The binder covered a mostly hydrophobic surface of the flagellar assembly protein FliH from Terriglobia. Helical leucine, isoleucine, valine and alanine side chains made up much of it, along with a phenylalanine and some charged residues.

Target, possibly a single domain of the protein: MAEALRAFAQKTNEYYSRAEIELVHLALAIAAKILHREAQVDRMLVAALVKVAMEKLQHGTTATVRVRPEEVGDWNRYFEGNANREIRLEVKADPLVEAHNCILETELGTTELGLDAQLKEIEQGFFDLLAQRPDQK

Starting design, a 79-residue minibinder: SPLVAAAAIAIIGDAITILLRALAERGGERGSEERRRRLKKEAEQIDRFFDKAKERLENPKQKEFLERDQRQLREAMRQ

Structure prediction before any mutation:
Amino acid sequence: MAEALRAFAQKTNEYYSRAEIELVHLALAIAAKILHREAQVDRMLVAALVKVAMEKLQHGTTATVRVRPEEVGDWNRYFEGNANREIRLEVKADPLVEAHNCILETELGTTELGLDAQLKEIEQGFFDLLAQRPDQK
Amino acid sequence: SPLVAAAAIAIIGDAITILLRALAERGGERGSEERRRRLKKEAEQIDRFFDKAKERLENPKQKEFLERDQRQLREAMRQ
């Protein structure tokens, strides 16, 4: 009797929590579709994202960007035309890097950049929002 | 639920902010200006959804999170 009511309430809460998670995953899938579609239309969109990210680096930093082998030429041309004279940048081929992604290496460490990294940041923002609940404990 | 709606709005808004920043950086490429202009119109609608989502939230820290994301979107629209 009391156990049945508690079990019902628990399963109802689990259902709503599951539905909320699925709606968030749908929003993330829509965001992913939008970003990937734009990257298909503009082959240098990801390189532009990396350039924005590099503006946060300290002056004089040496950085290596690893991209797919077939993208190296396009990336070299992009950064030759858009050089940040305060950052030394080298582009290297890495066949293990997936399309629309890249790996940035600096003396401070290695960081994944590109569309998947941006989507992970967006997802982390959702978890940060949930952490602001006053009664989460 | 208000939190789920806020999360969905923030996720889409963050994606649009990323695109607006990238398209601003790509400003010399053909077609990027038109795509950015159209995206700004979508961003204006998302901005209104941020306002509505903030009204429905009761937790001040959740509101502050949305205000921060909304501010970033508005800055990206100005570029």

All structures and outcomes here were computed, not measured. Each variant was built from and compared with the working design, the best one up to that point. Replacements always refer to the binder, whose first helix supplied most of the starting interface.

## Variant 1

Ile18Ala, Leu19Tyr and Leu23Met made predicted affinity much lower, leaving no reliable pose. Ile18 had rested against target Leu35, Leu49, Gln118 and Ile122, and Leu19 against target Ile34, Leu35 and Glu38. Shrinking one and enlarging its neighbor may have spoiled this hydrophobic fit.

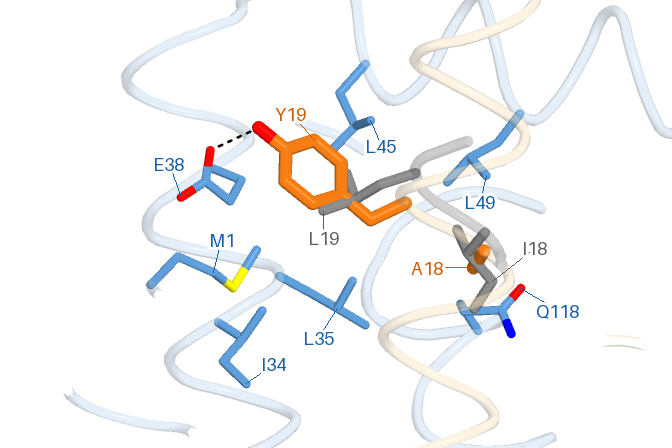
Leu19Tyr and Ile18Ala near target Ile34, Leu35, Glu38 and Leu49, with old side chains gray, new ones orange and target residues blue. These views use one predicted model apiece and draw its polar contacts as dashes; some don't hold up in repeat predictions, and the text doesn't count them.

## Variant 2

Ile18Gln, Leu23Met and Glu25Phe were predicted to weaken binding sharply, and the binder could not be placed confidently. Glutamine brought a polar amide to a largely nonpolar site, while phenylalanine could not keep Glu25's salt bridge to target Lys51. Either could have contributed.

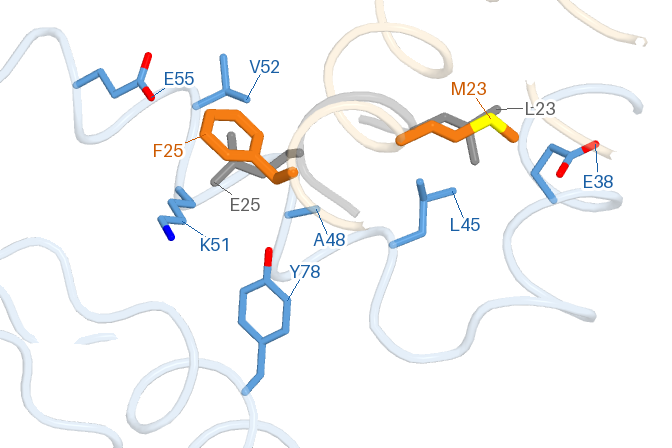
Glu25Phe and Leu23Met near target Leu45, Lys51, Val52 and Glu55.

## Variant 3

Ser1Ala, Leu23His and Arg26Met were expected to hurt. His23 gained a hydrogen bond to target Glu38, but Ala1 lost the one to target Glu20. Met26 stayed against target Asp42 and Ala48, without arginine's salt bridge to Asp42 or its reach to Met44 and Tyr78. The losses apparently outweighed the gain.

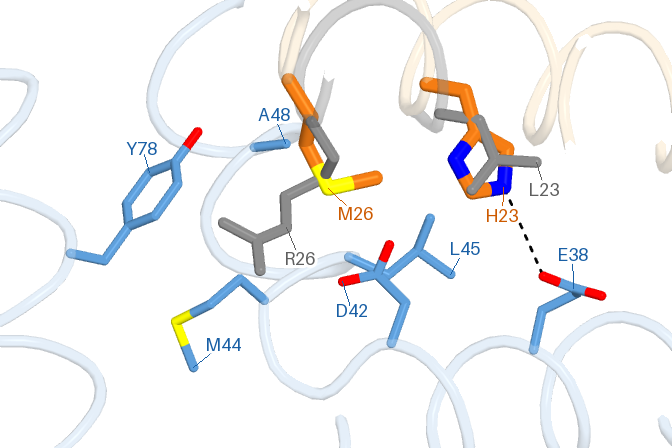
Arg26Met and Leu23His near target Glu38, Asp42, Met44 and Ala48.

## Variant 4

With Asp14Leu, Ala22Ser and Glu29Arg, predicted affinity was far lower and the pose uncertain. Ala22 had sat against target Leu45 and Leu49, where a hydroxyl might lack a partner. Asp14 had touched target Ile122, and Glu29 had no lasting contact. No single replacement could be blamed.

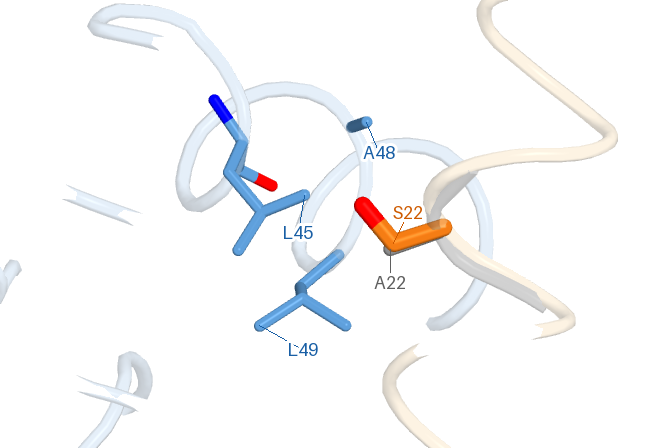
Ala22Ser, laid onto the earlier design's pose, near target Leu45, Ala48 and Leu49.

## Variant 5

Ile18Ala, Leu19Ile and Asn59Asp were predicted to destabilize the complex severely, and no dependable pose emerged. Alanine again removed most of Ile18's nonpolar bulk, isoleucine reshaped its neighbor, and aspartate could not donate Asn59's hydrogen bond to the backbone of target Gln132.

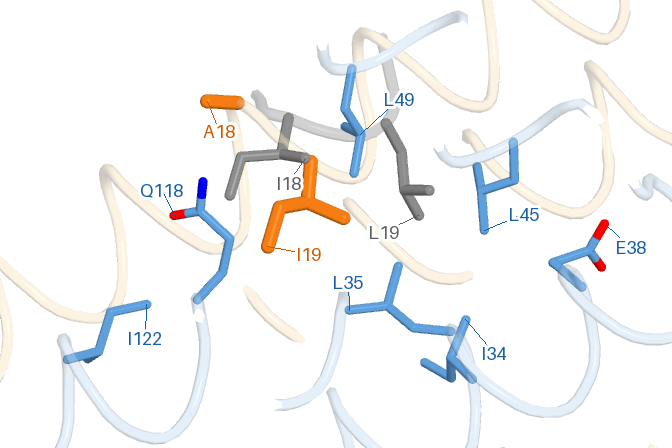
Leu19Ile and Ile18Ala near target Ile34, Leu35, Leu49 and Ile122.

## Variant 6

Val4His, Glu25Arg and Gln62Leu were predicted to strengthen binding, and all were carried into the working design. Glu25 had paired with target Lys51 but lay close to the like-charged Glu55. Arg25 formed a salt bridge with Glu55 instead, still lay against Lys51 and Val52, and made a backbone hydrogen bond with target Tyr78.

His4 added a hydrogen bond to target Glu20 and traded contact with target Leu23 for Val24. Leu62 kept target Leu129 and exchanged Gln132 for Pro134. Some packing was lost elsewhere, including Ile18's against target Leu49. Relief of charge repulsion was a plausible, though not isolated, source of the gain.

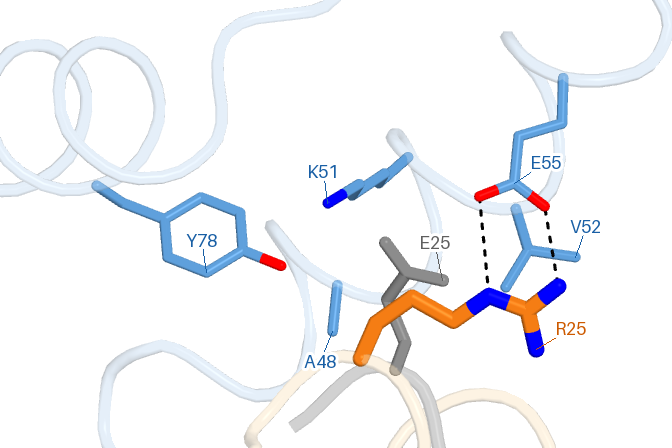
Glu25Arg near target Lys51, Val52, Glu55 and Tyr78.

## Variant 7

Ala7Val, Ile16Leu and Lys41Glu were expected to hurt greatly, and the pose became unreliable. Ala7 had only grazed target Phe126, and the other two positions had no lasting target contact, so the contacts did not explain the result.

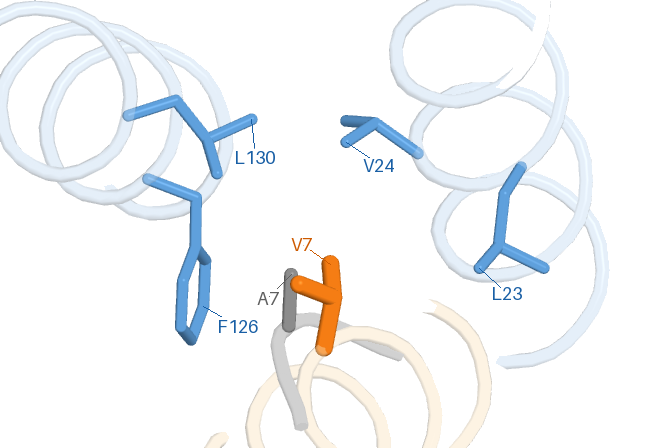
Ala7Val near target Leu23, Val24, Phe126 and Leu130.

## Variant 8

His4Val, Ala7Val and Asp14Asn left predicted affinity about the same, and the working design stayed. Val4 gave up the hydrogen bond to target Glu20, Val7 met target Phe126 more fully, and Asn14 kept the contact with target Ile122. A loss and a gain may have canceled. Valine at position 7 could evidently be accommodated.

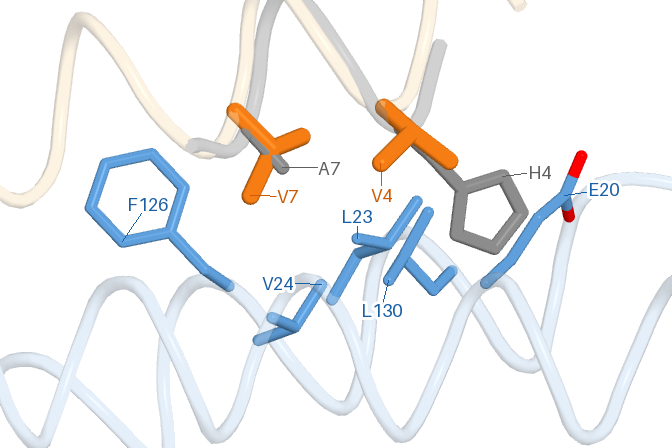
His4Val and Ala7Val near target Glu20, Val24 and Phe126.

## Variant 9

Predicted affinity was much lower with Ala8Gly, Leu19Phe and Leu23Ala, which gave no trustworthy pose. A rigid ring may not have fitted where Leu19 met target Ile34, Leu35 and Glu38. The other two positions had only brushed the target, although glycine could have loosened the binder's first helix.

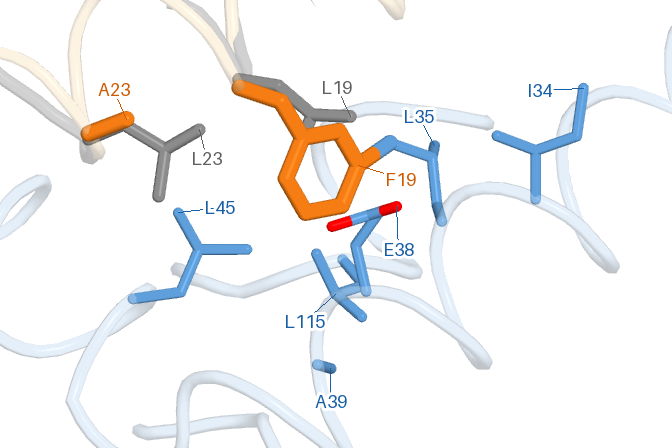
Leu19Phe and Leu23Ala near target Ile34, Leu35, Glu38 and Leu45.

## Variant 10

Ile18Tyr, Arg35Ala and Glu58Val were predicted to weaken binding greatly, with the binder's placement left in doubt. Tyrosine may have crowded Ile18's site beside target Leu35 and Gln118. Alanine removed the charge through which Arg35, on the second helix, paired with target Glu38 and Asp42. Glu58 had leaned on target Lys137.

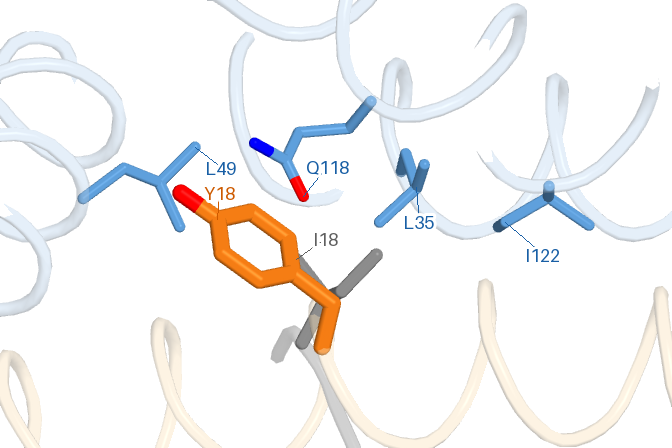
Ile18Tyr, laid onto the earlier design's pose, near target Leu35, Leu49, Gln118 and Ile122.

## Variant 11

Ala15Val, Arg25Met and Phe65Lys were predicted to destabilize the complex heavily, and no pose was convincing. Ala15 had lain against target Ala31 and Leu35, perhaps too closely to allow a branched side chain. Methionine could not pair with target Glu55, and lysine put a charge where Phe65 had covered target Leu129.

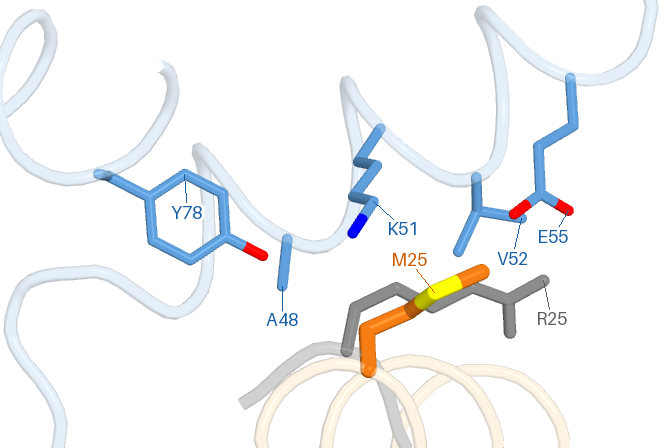
Arg25Met near target Lys51, Val52, Glu55 and Tyr78.

## Variant 12

Pro2Lys, Asp14Asn and Ile18Met gave far lower predicted affinity and an unresolved pose. Pro2 had no stable target contact, and Asn14 had been tolerated in variant 8. That pointed tentatively to Met18, suggesting that the site by target Leu35 needed isoleucine's shape as well as its hydrophobicity.

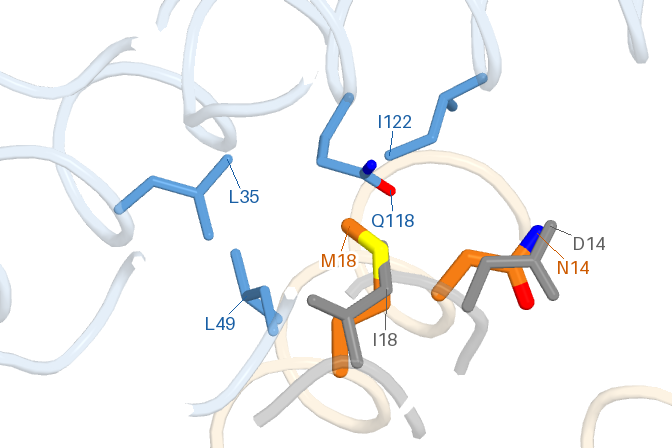
Ile18Met and Asp14Asn near target Leu35, Gln118 and Ile122.

## Variant 13

Leu3Trp, Arg21Lys and Lys61Ser were predicted to weaken binding. Trp3 kept Leu3's contact with target Leu130 and also reached Phe126 and Arg133. Lys21 skimmed target Val52 as arginine had, and position 61 still had no regular partner. The contacts did not account for the decline, but broader contact was clearly no guarantee of improvement.

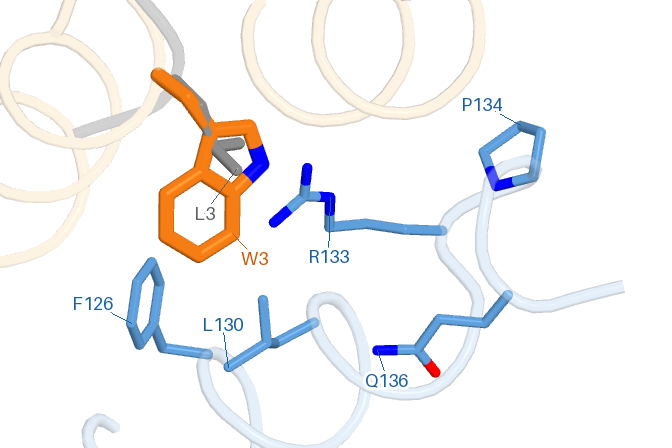
Leu3Trp near target Phe126, Leu130 and Arg133.

## Variant 14

Ala5Ile, Asp14Ser and Lys63Arg were expected to help, and this variant became the working design. Contacts hardly changed: Ile5 only brushed target Leu23, Ser14 remained against target Ile122, and Arg63 had no lasting partner. Removing a charge beside Ile122 might have contributed, though the contacts offered no clear explanation.

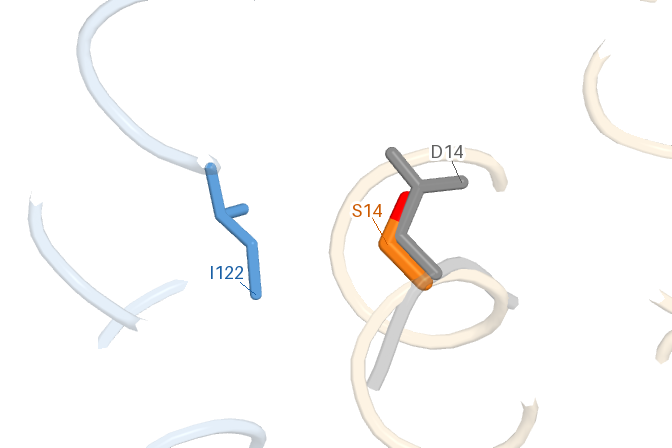
Asp14Ser near target Ile122.

## Variant 15

Predicted affinity was higher with Ala7Val, Phe49Leu and Lys61Glu, all of which joined the working design. Where alanine had reached only target Phe126, Val7 also met Val24 and Leu130. Nearby, His4 gained target Leu130 and Ala10 gained Phe126, although Ser1 lost its side-chain hydrogen bond to target Glu20.

Binder Leu49 made no steady contact, and Glu61 just grazed target Arg133. Fuller packing around Val7 may have helped, but variants 7 and 8 had carried it without improving, so any benefit seemed to depend on the accompanying residues.

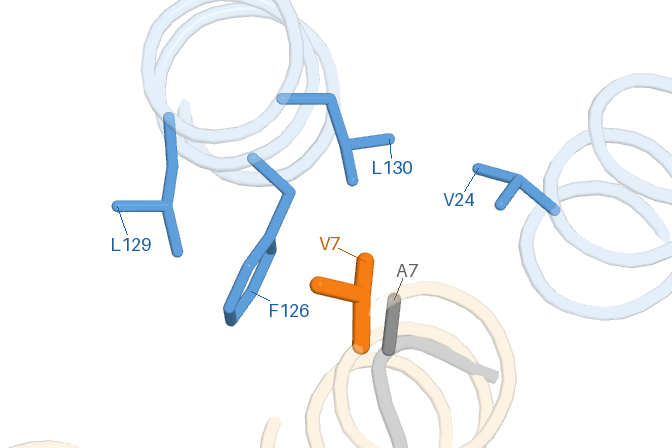
Ala7Val near target Val24, Phe126 and Leu130.

## Variant 16

Arg25Leu, Glu58Trp and Phe65Gln were expected to hurt badly. Leu25 kept target Ala48 and Val52 but lost the Glu55 salt bridge and the contacts with Lys51 and Tyr78. Gln65 no longer covered target Phe126 and Leu129, and Trp58 found no partner. Both the lost charge pair and the lost aromatic packing probably mattered.

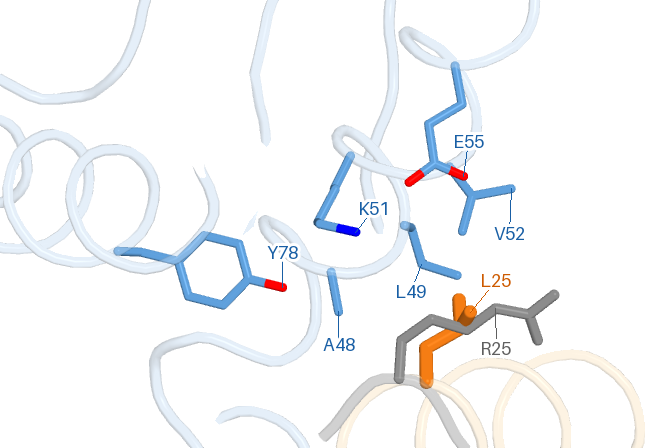
Arg25Leu near target Ala48, Lys51, Val52, Glu55 and Tyr78.

## Variant 17

Arg21Gln, Asn59Leu and Glu61Asp were predicted to weaken binding markedly, leaving the pose unsettled. Arg21 had rested on target Val52, while Asn59 and Glu61 had only skimmed target Gln136 and Arg133, respectively. Such modest contacts did not explain so large a drop.

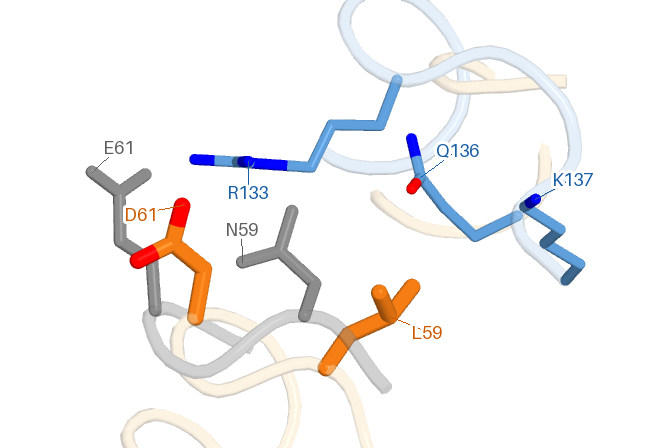
Asn59Leu and Glu61Asp, laid onto the earlier design's pose, near target Arg133, Gln136 and Lys137.

## Variant 18

Leu19Lys, Arg26Pro and Glu58His were predicted to destabilize the complex greatly, and no credible pose remained. Lysine brought a charge to a site lined by target Ile34, Leu35 and Leu45, which nearby Glu38 may not have offset. Proline removed Arg26's salt bridge to target Asp42 and could have distorted the loop after the first helix.

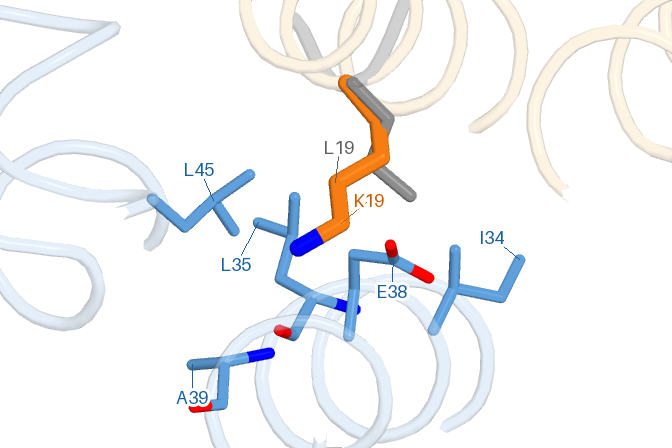
Leu19Lys, laid onto the earlier design's pose, near target Ile34, Leu35, Glu38 and Leu45.

## Variant 19

Ile5Lys, Ile12Ala and Asp69Glu made predicted affinity far lower, without a well-defined pose. Ile12 had covered target Ala27 and Ile30, and alanine was probably too short to do so. The other two positions had touched the target only lightly.

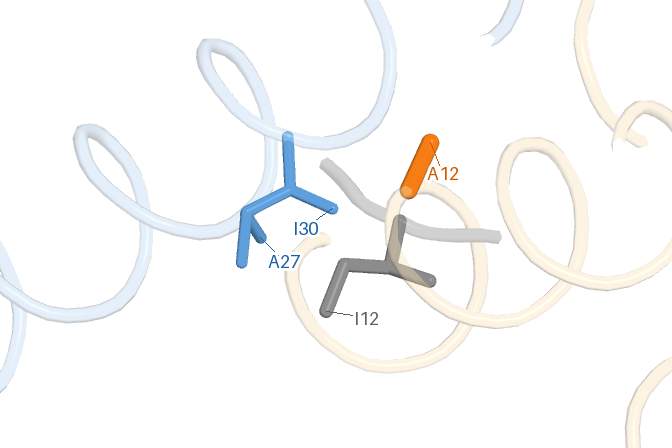
Ile12Ala near target Ala27 and Ile30.

## What the predictions favored

The best design overall was variant 15, which combined the replacements of variants 6, 14 and 15. Its interface was modeled confidently, and its predicted affinity was far higher than the starting design's.

Final design: SPLHIAVAIAIIGSAITILLRALARRGGERGSEERRRRLKKEAEQIDRLFDKAKERLENPELREFLERDQRQLREAMRQ

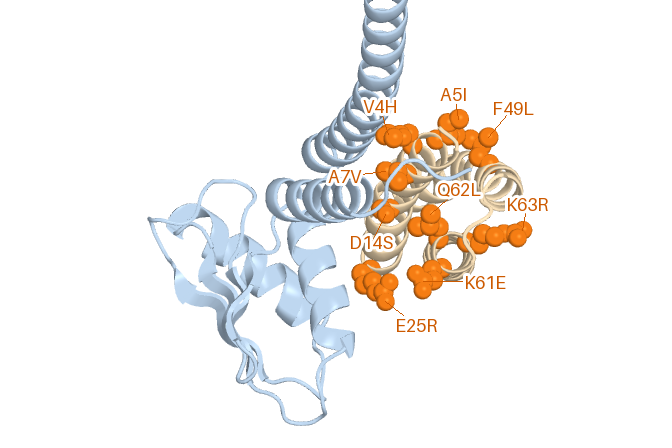
The whole final complex, with the target pale blue, the binder pale orange and side chains that differ from the start as orange spheres.

Because replacements came in groups, preferences at single positions remained inferences. The predictions favored a closely fitted nonpolar face on the binder's first helix: Val7 against target Val24, Phe126 and Leu130, Ile11 and Ile12 around target Ala27, and Ile18 and Leu19 around target Leu35. Small residues suited positions 15 and 22, and uncharged serine suited position 14. On the third helix, Phe65 covered target Phe126 and Leu129.

Beside this core, the predictions favored arginines facing the target's acidic residues: Arg25 with Glu55, Arg26 with Asp42, and Arg35 with Glu38 and Asp42. The main things to avoid were removing those charges, putting a polar residue at position 65, trimming Ile12, and altering Ile18 or Leu19. Every variant that changed either of those last two lost a reliable pose, whether the new side chain was smaller, larger, polar or similar.